The target was a SnoaL-like domain-containing protein from Alphaproteobacteria.

Target sequence: MSKGDAQGIVDLFAPDGVIFDPVGSQERRGKELFDFFQGSFEAMGGFIEMRLEGEVRIAGDYGAAAFVARMTIDGQDMIVETLDVMKFDENGKIASTHNYWGATNVKAGRKPEKLA

Starting nanobody binder, numbered sequentially along the chain: QVQLVESGGGLVQPGGSLRLSCAASGINIRTSQVGWYRQAPGKQRELVARSADGSPPIYADSVKGRFTISRDNDKSTVYLQMNSLKPEDTAVYYCNILYVNGGTGRLKLSWGQGTQVTVSS

Computed backbone of the complex, before any changes:
């Protein structure tokens, strides 16, 4: 992933948008968003593949979705299963996202047989 | 800093048993994934067993029914019970821990230095 890819993700956020990824880690907003996404891409060798698992749940200005992310860490293929809860502002930008995952949601080896 | 120290390796006759231990410091293994890998001379490192709370352990086909991964979360220690050992189990065994740094939210993978297991007549 290039520097431009990180900015493209940041552009999805409202100007004061915030991320918790995972929930329980430090809040990030503003220029911290760019640094967070840029650092994440660099840590994963510039590659991450994400797929929606099941359907998005919508309630008012909130959306909740489960994702399966594929990445490589230290030469090992990993999948991470997350549950992300986003709030959107009036312009459809991300005002906040709370991404629920932890080490117990990481599976090593091959992708699951069944993909969402 | 997360540190892992393996122990319990050694020389054993075919059919024998060994229990490997991996003492972890600087990490809460309850919220981590723990694993054992092995590397025989001239071969690539391969998964032996992997465990996370809330999921059944995963074993390589070659060790199913003979090896058991377990943990003592209070002692921050991971175990590999190896029964019915065969000469082909001869390898250096490594533990690793996959965890999330609580402050930064980054996934980290830490390895021990390994312990030698030799199965020979």
């Amino acid at each position: 992933m290039s520097k431009g890819d990180a900015q493209g993700i940041v552009d999805l956020f409202a100007p004061d948008g915030v991320i918790f990824d995972p929930v329980g880690s430090q809040e990030r907003r503003g220029k911290e968003l760019f640094d967070f996404f840029q650092g994440s891409f660099e840590a994963m060798g510039g590659f991450i593949e994400m797929r929606l698992e099941g359907e998005v749940r919508i309630a008012g200005d909130y959306g909740a979705a489960a994702f399966v992310a594929r990445m490589t860490i230290d030469g090992q293929d990993m999948i991470v299963e997350t549950l992300d809860v986003m709030k959107f502002d009036e312009n459809g930008k991300i005002a906040s996202t709370h991404n629920y995952w932890g080490a117990t949601n990481v599976k090593a080896g091959r992708k699951p047989e069944k993909l969402a | 800093q997360v540190q892992l120290v393996e122990s319990g390796g050694g020389l054993v006759q075919p059919g024998g048993s060994l229990r490997l231990s991996c003492a972890a410091s600087g990490i809460n293994i309850r919220t981590s994934q723990v694993g054992w890998y092995r590397q025989a001379p001239g071969k690539q490192r391969e998964l032996v067993a992997r465990s996370a709370d809330g999921s059944p352990p995963i074993y390589a086909d070659s060790v199913k029914g003979r090896f058991t991964i377990s943990r003592d979360n209070d002692k921050s220690t991971v175990y590999l019970q190896m029964n019915s050992l065969k000469p082909e189990d001869t390898a250096v065994y490594y533990c690793n821990i996959l965890y999330v740094n609580g402050g930064t939210g980054r996934l980290k993978l830490s390895w021990g230095q390994g312990t030698q297991v030799t199965v020979s007549s």

All structures and binding changes described here came from computational predictions rather than measurements.

## Variant 1: V100M/L107I

The paired CDR3 swaps V100M/L107I were predicted to weaken binding. In the starting binder, Val100 lay against the target's Pro22, Trp101, Gly102 and Ala103, while Leu107 met the target's Ile73, Trp101 and Val106. The variant could not be placed reliably on the target. Both replacements were still hydrophobic, which suggested a problem of shape, but this pair alone could not show which swap was responsible. The starting design remained the incumbent, the best so far.

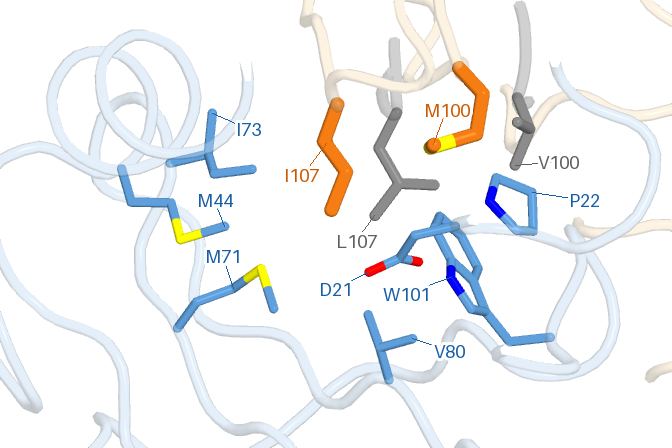
V100M/L107I, with old side chains in gray, new ones in orange and target residues, including Pro22, Ile73 and Trp101, in blue. These views use one predicted model apiece and draw its polar contacts as dashes; a bond that most other predictions lack is treated as absent in the text.

## Variant 2: L98Y

Predicted binding was reduced by L98Y. The binder's Leu98, in CDR3, had rested on Met78 and Val106, two nonpolar residues in target strands. With tyrosine there, no dependable binding arrangement emerged. Its larger, rigid ring and polar hydroxyl may have suited that patch poorly, and leucine stayed.

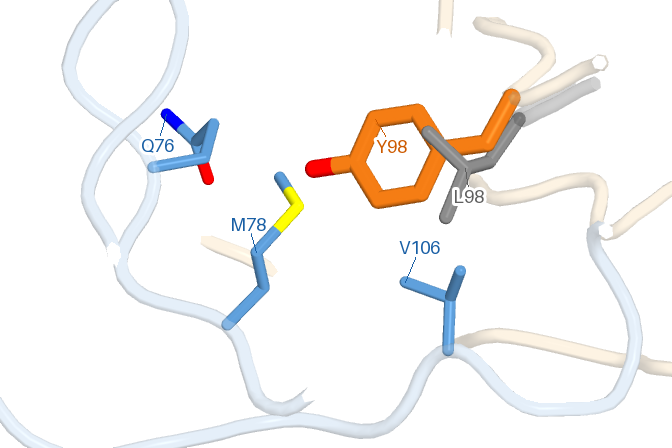
L98Y beside the target's Gln76, Met78 and Val106.

## Variant 3: R50D/I58F

Together, the CDR2 swaps R50D/I58F were expected to enhance affinity. Neither original residue had made a consistent contact, but now Asp50 formed a salt bridge with the target's Arg110, and Phe58 lay against the same residue. Arginine suits both partners, since its flat, positive end can pair with a carboxylate or sit against an aromatic ring. The two contributions could not be separated. Although the binder's Gly103 lost a backbone hydrogen bond with the target's Gln26, this variant became the incumbent.

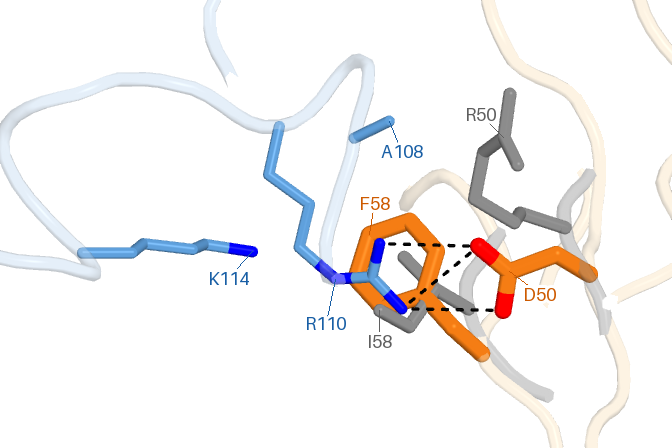
R50D/I58F with the target's Ala108, Arg110 and Lys114.

## Variant 4: G105F

G105F, in CDR3, was expected to hurt binding badly. The binder's Gly105 had only brushed the target's Asp21, Pro22, Ser25, Arg28 and Trp101, and the variant gave no trustworthy complex. Light contact need not mean spare room: glycine can fit tight spaces and adopt backbone angles that other residues resist. Either property might have mattered here, and the swap was dropped.

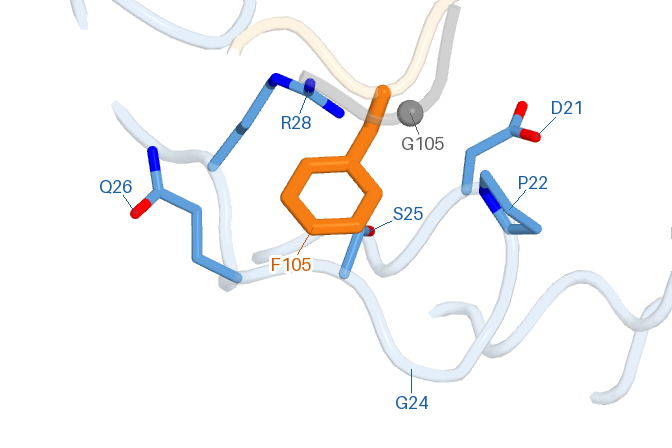
G105F among the target's Asp21, Pro22, Ser25 and Arg28.

## Variant 5: F58H

With F58H, predicted binding was reduced. The binder's Phe58 had leaned on the target's Arg110, whereas the histidine variant had no reliable placement. Histidine's smaller, more polar ring is generally a poorer surface for a positive group to rest on, a plausible reason for the loss. The incumbent kept Phe58.

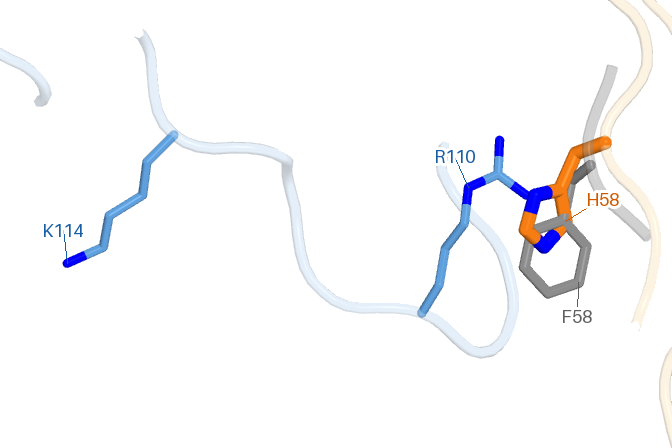
F58H near the target's Arg110 and Lys114.

## Variant 6: G103Y

The CDR3 swap G103Y was predicted to strengthen binding. The binder's Gly103 had been only grazing the target's Gln26 and Arg28. Tyr103 restored the backbone-to-backbone hydrogen bond with Gln26 and also packed against that residue, so the ring may have steadied the pairing of the two loops. Elsewhere, binder Leu98 gained contact with target Ala103, while binder Arg106 came close to target Arg28, a potentially repulsive pairing. Tyr103 was carried forward.

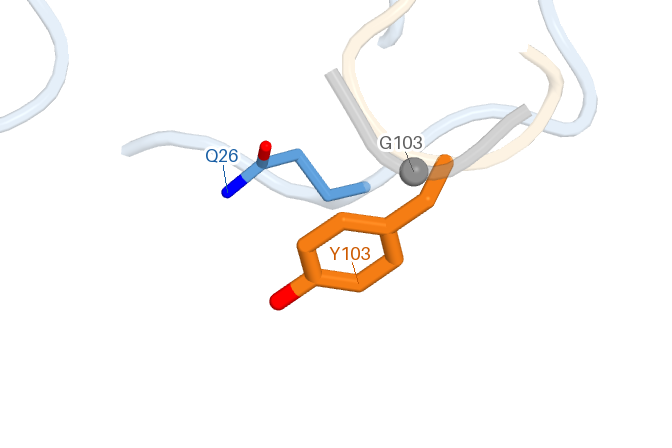
G103Y next to the target's Gln26.

## Variant 7: Q33L

In CDR1, Q33L was expected to help binding. The binder's Gln33 had hydrogen-bonded to the backbone of the target's Val106, and Leu33 made a packing contact with that valine instead. A polar group must give up water to form an interface hydrogen bond, so burying nonpolar surface may have been the better trade. The swap joined the incumbent, even though binder Leu98 and Leu109 lost their respective contacts with target Ala103 and Met78.

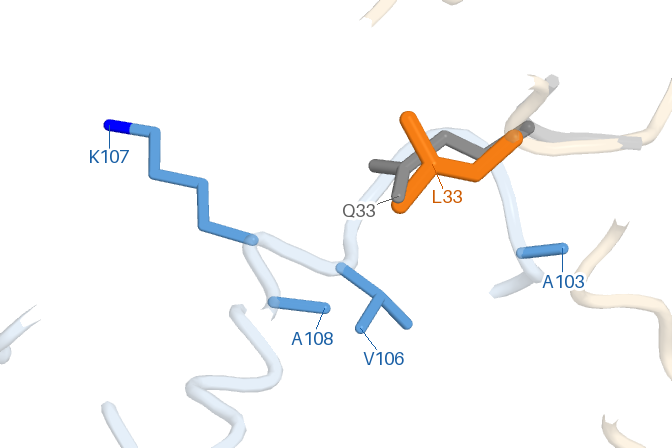
Q33L with the target's Ala103, Val106, Lys107 and Ala108.

## Variant 8: Y103Q

Y103Q was expected to reduce affinity. The binder's Tyr103 had provided both packing and a backbone hydrogen bond at the target's Gln26, but Gln103 merely skimmed the target's Arg28. Binder Val100 also lost target Gly102 and Ala103, although binder Ala52 picked up the latter. Binder Arg106 exchanged a hydrogen bond to target Ser40 for bonds to the backbone of target Asp35 and Gly39. These shifts suggested that the tyrosine helped position CDR3 more broadly, and it was retained.

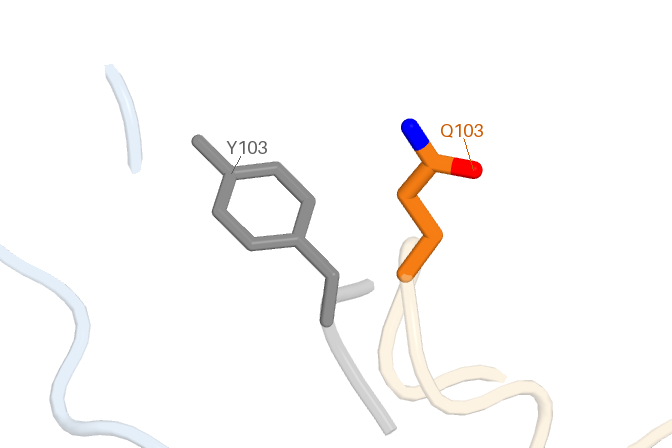
Y103Q, with the old binder laid onto the new pose and no target residue near enough to be drawn.

## Variant 9: L33E

Predicted binding was sharply reduced by L33E. The binder's Leu33 had sat against the target's Val106, and no credible arrangement was found with glutamate. Neutral glutamine, of nearly the same size, had been accommodated earlier, so the likely difficulty was a negative charge beside a nonpolar surface. Leu33 stayed.

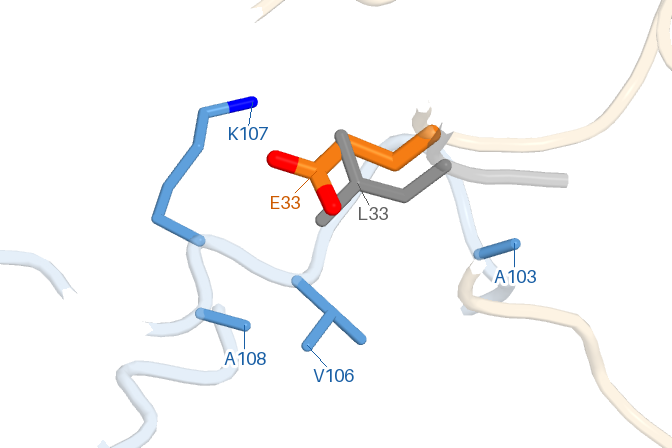
L33E alongside the target's Ala103, Val106, Lys107 and Ala108.

## Variant 10: Y103R

The swap Y103R was predicted to weaken binding. The binder's Arg103 made a backbone hydrogen bond to the target's Arg28 but gave up tyrosine's contacts with the target's Gln26. Again, binder Val100 lost target Gly102 and Ala103, and binder Arg106 lost target Ser40. New contacts from binder Ala52 and Ser55 to target Ala103 and Thr104, respectively, did not compensate. A flexible polar chain seemed a poor substitute for the ring, and the incumbent stood.

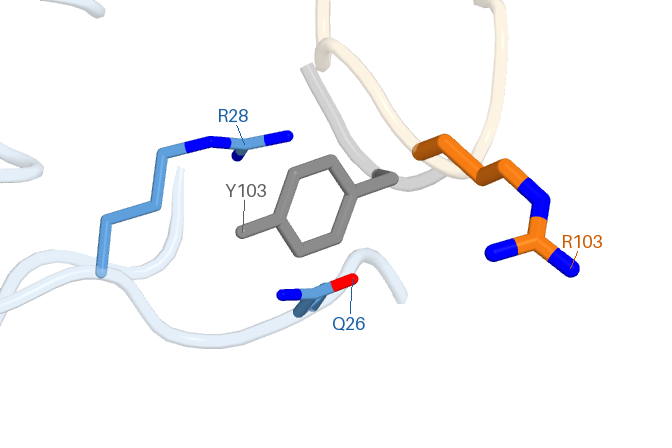
Y103R near the target's Gln26 and Arg28, with the old binder superimposed on the new pose.

## Variant 11: G102E

G102E left predicted binding essentially unchanged. The binder's Gly102, in CDR3, had made only glancing contact with the target's Gly24 and Ser25, and glutamate added just a faint touch on the target's Gln26. The new side chain apparently found neither a partner nor an obstacle. It was not adopted.

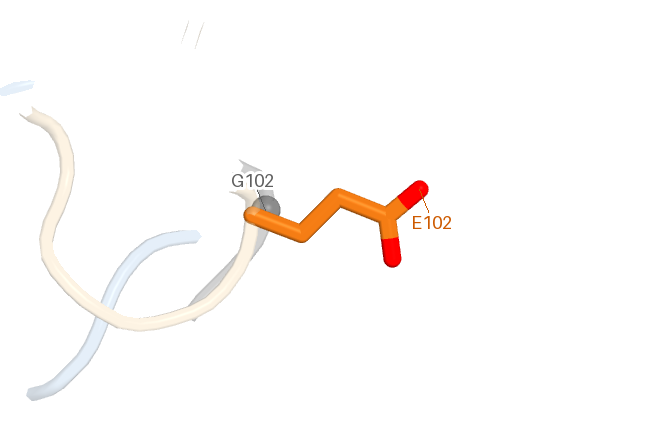
G102E, with no target residue close enough to be shown.

## Variant 12: A52L

A52L, in CDR2, was expected to reduce affinity greatly. The binder's Ala52 had fitted against the target's Thr104, and the leucine variant could not be docked with confidence. A space suited to a methyl group may have been too tight for a larger, branched side chain. Alanine was kept.

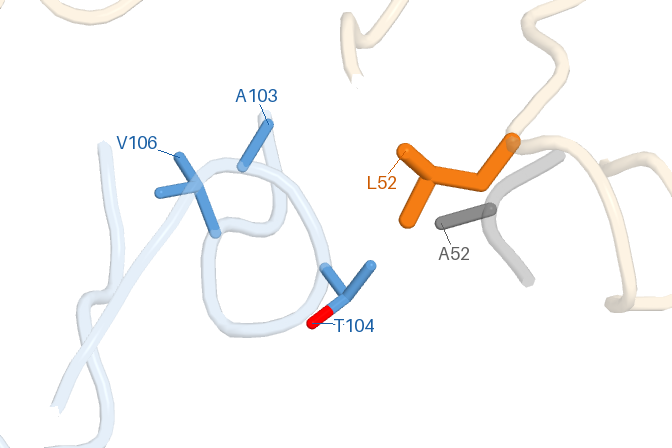
A52L beside the target's Ala103, Thr104 and Val106.

## Variant 13: V100N

V100N was expected to hurt binding. Where the binder's Val100 had covered the target's Pro22, Trp101, Gly102 and Ala103, asparagine kept only Pro22. Its polar amide probably matched this largely nonpolar patch less well. Binder Leu107 also lost target Val106, binder Ala52 gained target Ala103, and binder Arg106 moved its hydrogen bond from the target's Ser40 to the backbone of the target's Asp35. The incumbent retained valine.

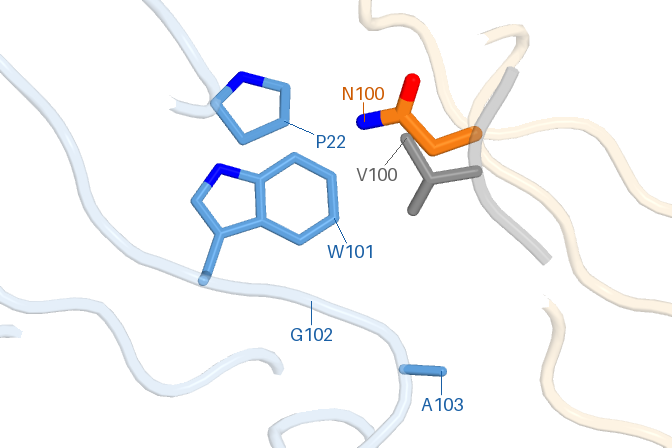
V100N with the target's Pro22, Trp101, Gly102 and Ala103.

## Variant 14: A52E

Predicted binding was reduced with A52E. Instead of meeting the target's Thr104 as alanine had, the binder's Glu52 lay against target Lys107 and hydrogen-bonded to the backbone of target Ala108. The binder's Thr31, Leu33 and Asn96 gained contacts, but its Tyr37, Leu47 and Val100 lost packing against the target's Gln76, Gly109 and Pro22, respectively. As with leucine, size may have been the difficulty, here accommodated by a shift of the interface. The swap was discarded.

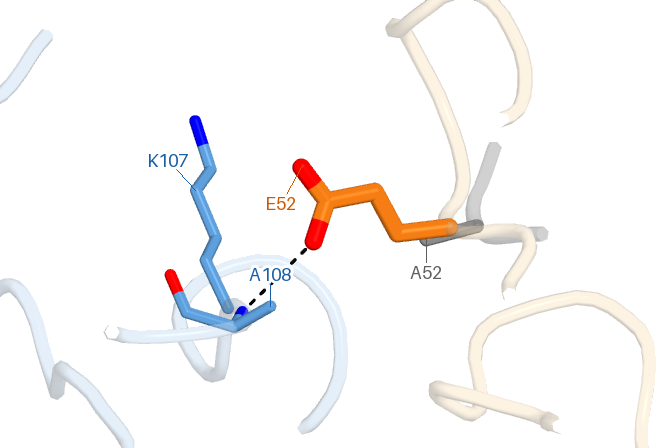
A52E by the target's Lys107 and Ala108, with the old binder overlaid on the new pose.

## Variant 15: Y99M

Y99M was expected to make little difference to affinity. The binder's Tyr99, in CDR3, had scarcely reached the target's Ala103, and methionine made no lasting contact. Binder Ala52 and Ser55 gained packing, while binder Tyr37 lost its hold on target Gln76 and binder Val100 lost target Gly102. These changes may have roughly cancelled, and Tyr99 remained.

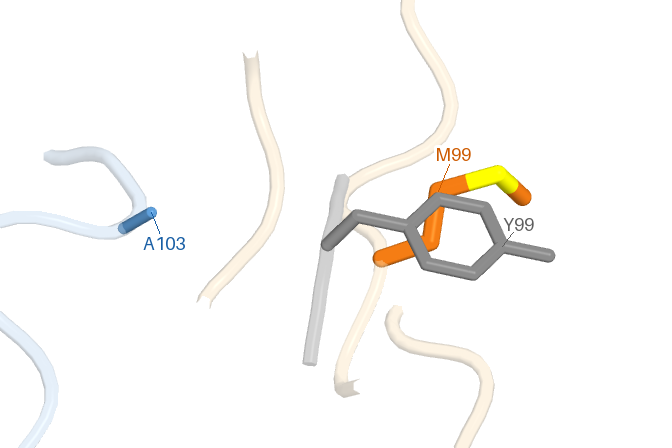
Y99M near the target's Ala103.

## Variant 16: L107I

On its own, L107I was predicted to strengthen binding. The binder's Ile107 kept leucine's contacts with the target's Ile73 and Trp101 but exchanged target Val106 for target Met78. Isoleucine branches closer to the backbone, which may have fitted this hydrophobic patch better. The result pointed to V100M as the likelier liability in variant 1, although the surrounding sequence had since changed. Ile107 entered the incumbent.

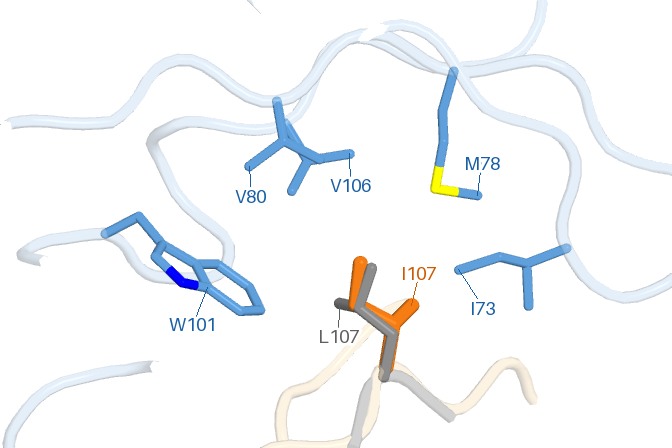
L107I among the target's Ile73, Met78, Trp101 and Val106.

## Variant 17: G105R

G105R was predicted to weaken binding severely. The binder's Gly105 had lightly touched the target's Asp21, Pro22, Ser25 and Trp101. Despite the nearby aspartate, arginine yielded no convincing complex. Large losses with both an aromatic and a charged residue suggested a need for glycine's small size or backbone freedom, and glycine stayed.

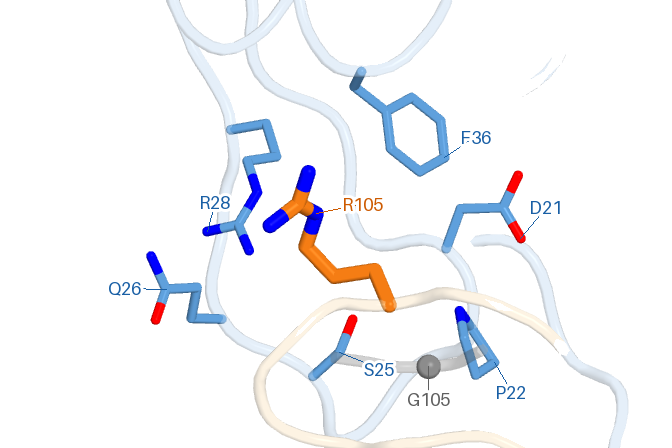
G105R with the target's Asp21, Pro22, Ser25, Arg28 and Phe36.

## Variant 18: D50R/I107L

The double reversion D50R/I107L was expected to reduce affinity substantially. It removed the binder's Asp50, the salt-bridge partner of target Arg110, and its Ile107, which had nestled against target Ile73, Met78 and Trp101. The resulting complex was too uncertain to interpret. Variant 16 had shown a smaller difference between leucine and isoleucine alone, so placing a positive charge near the target's Arg110 probably added to the loss. Neither reversion was kept.

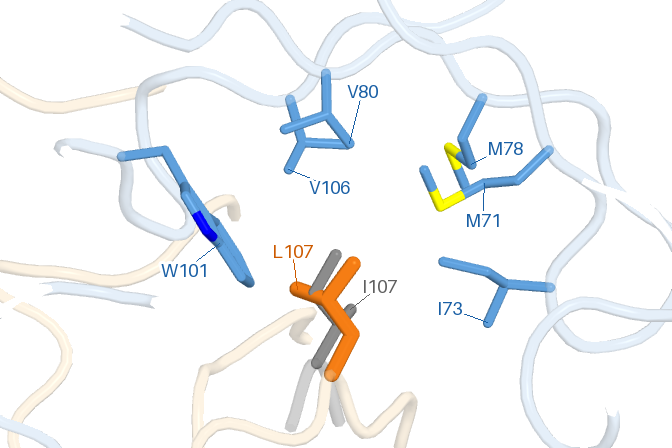
The I107L swap of D50R/I107L, with the target's Ile73, Met78, Trp101 and Val106.

## The final design

The best design was variant 16, carrying Q33L/R50D/I58F/G103Y/L107I. Its predicted binding was greatly improved over the start, though the modelled interface was only moderately confident.

Final sequence: QVQLVESGGGLVQPGGSLRLSCAASGINIRTSLVGWYRQAPGKQRELVADSADGSPPFYADSVKGRFTISRDNDKSTVYLQMNSLKPEDTAVYYCNILYVNGYTGRIKLSWGQGTQVTVSS

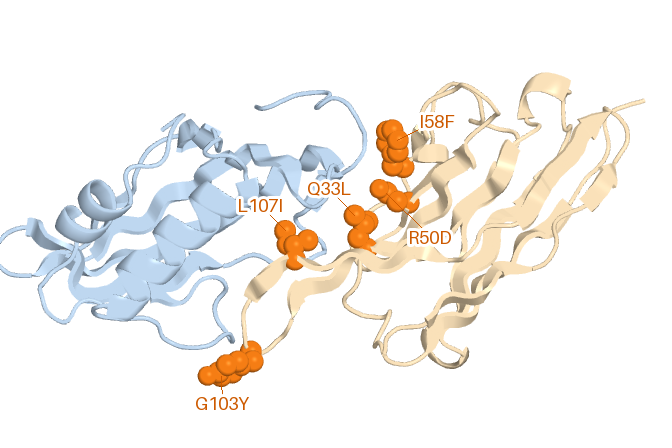
The whole final complex, with the target in pale blue, the binder in pale orange and side chains that differ from the start as orange spheres.

## What the predictions favored

The predictions favored aliphatic binder side chains on the target's nonpolar surface: Leu33 on Val106, Leu98 on Met78, Ala103 and Val106, Val100 on Pro22 and Trp101 through Ala103, and Ile107 on Ile73, Met78 and Trp101. Shape appeared to matter as well as hydrophobicity.

Around that surface, they favored an acidic residue at binder position 50 together with phenylalanine at 58, both engaging the target's Arg110, and tyrosine at binder position 103 against the target's Gln26. The binder's framework also took part, with Tyr37 meeting target Gln76 and Gly109, and Leu47 meeting target Gly109 and Arg110, though neither position was varied.

The changes to avoid in the binder, according to the predictions, were bulky replacements for Gly105 or Ala52, a negative charge at 33, tyrosine at 98, histidine at 58, asparagine and probably methionine at 100, flexible polar chains at 103, and probably a positive charge at 50. The swaps tried at binder positions 99 and 102 offered no predicted advantage.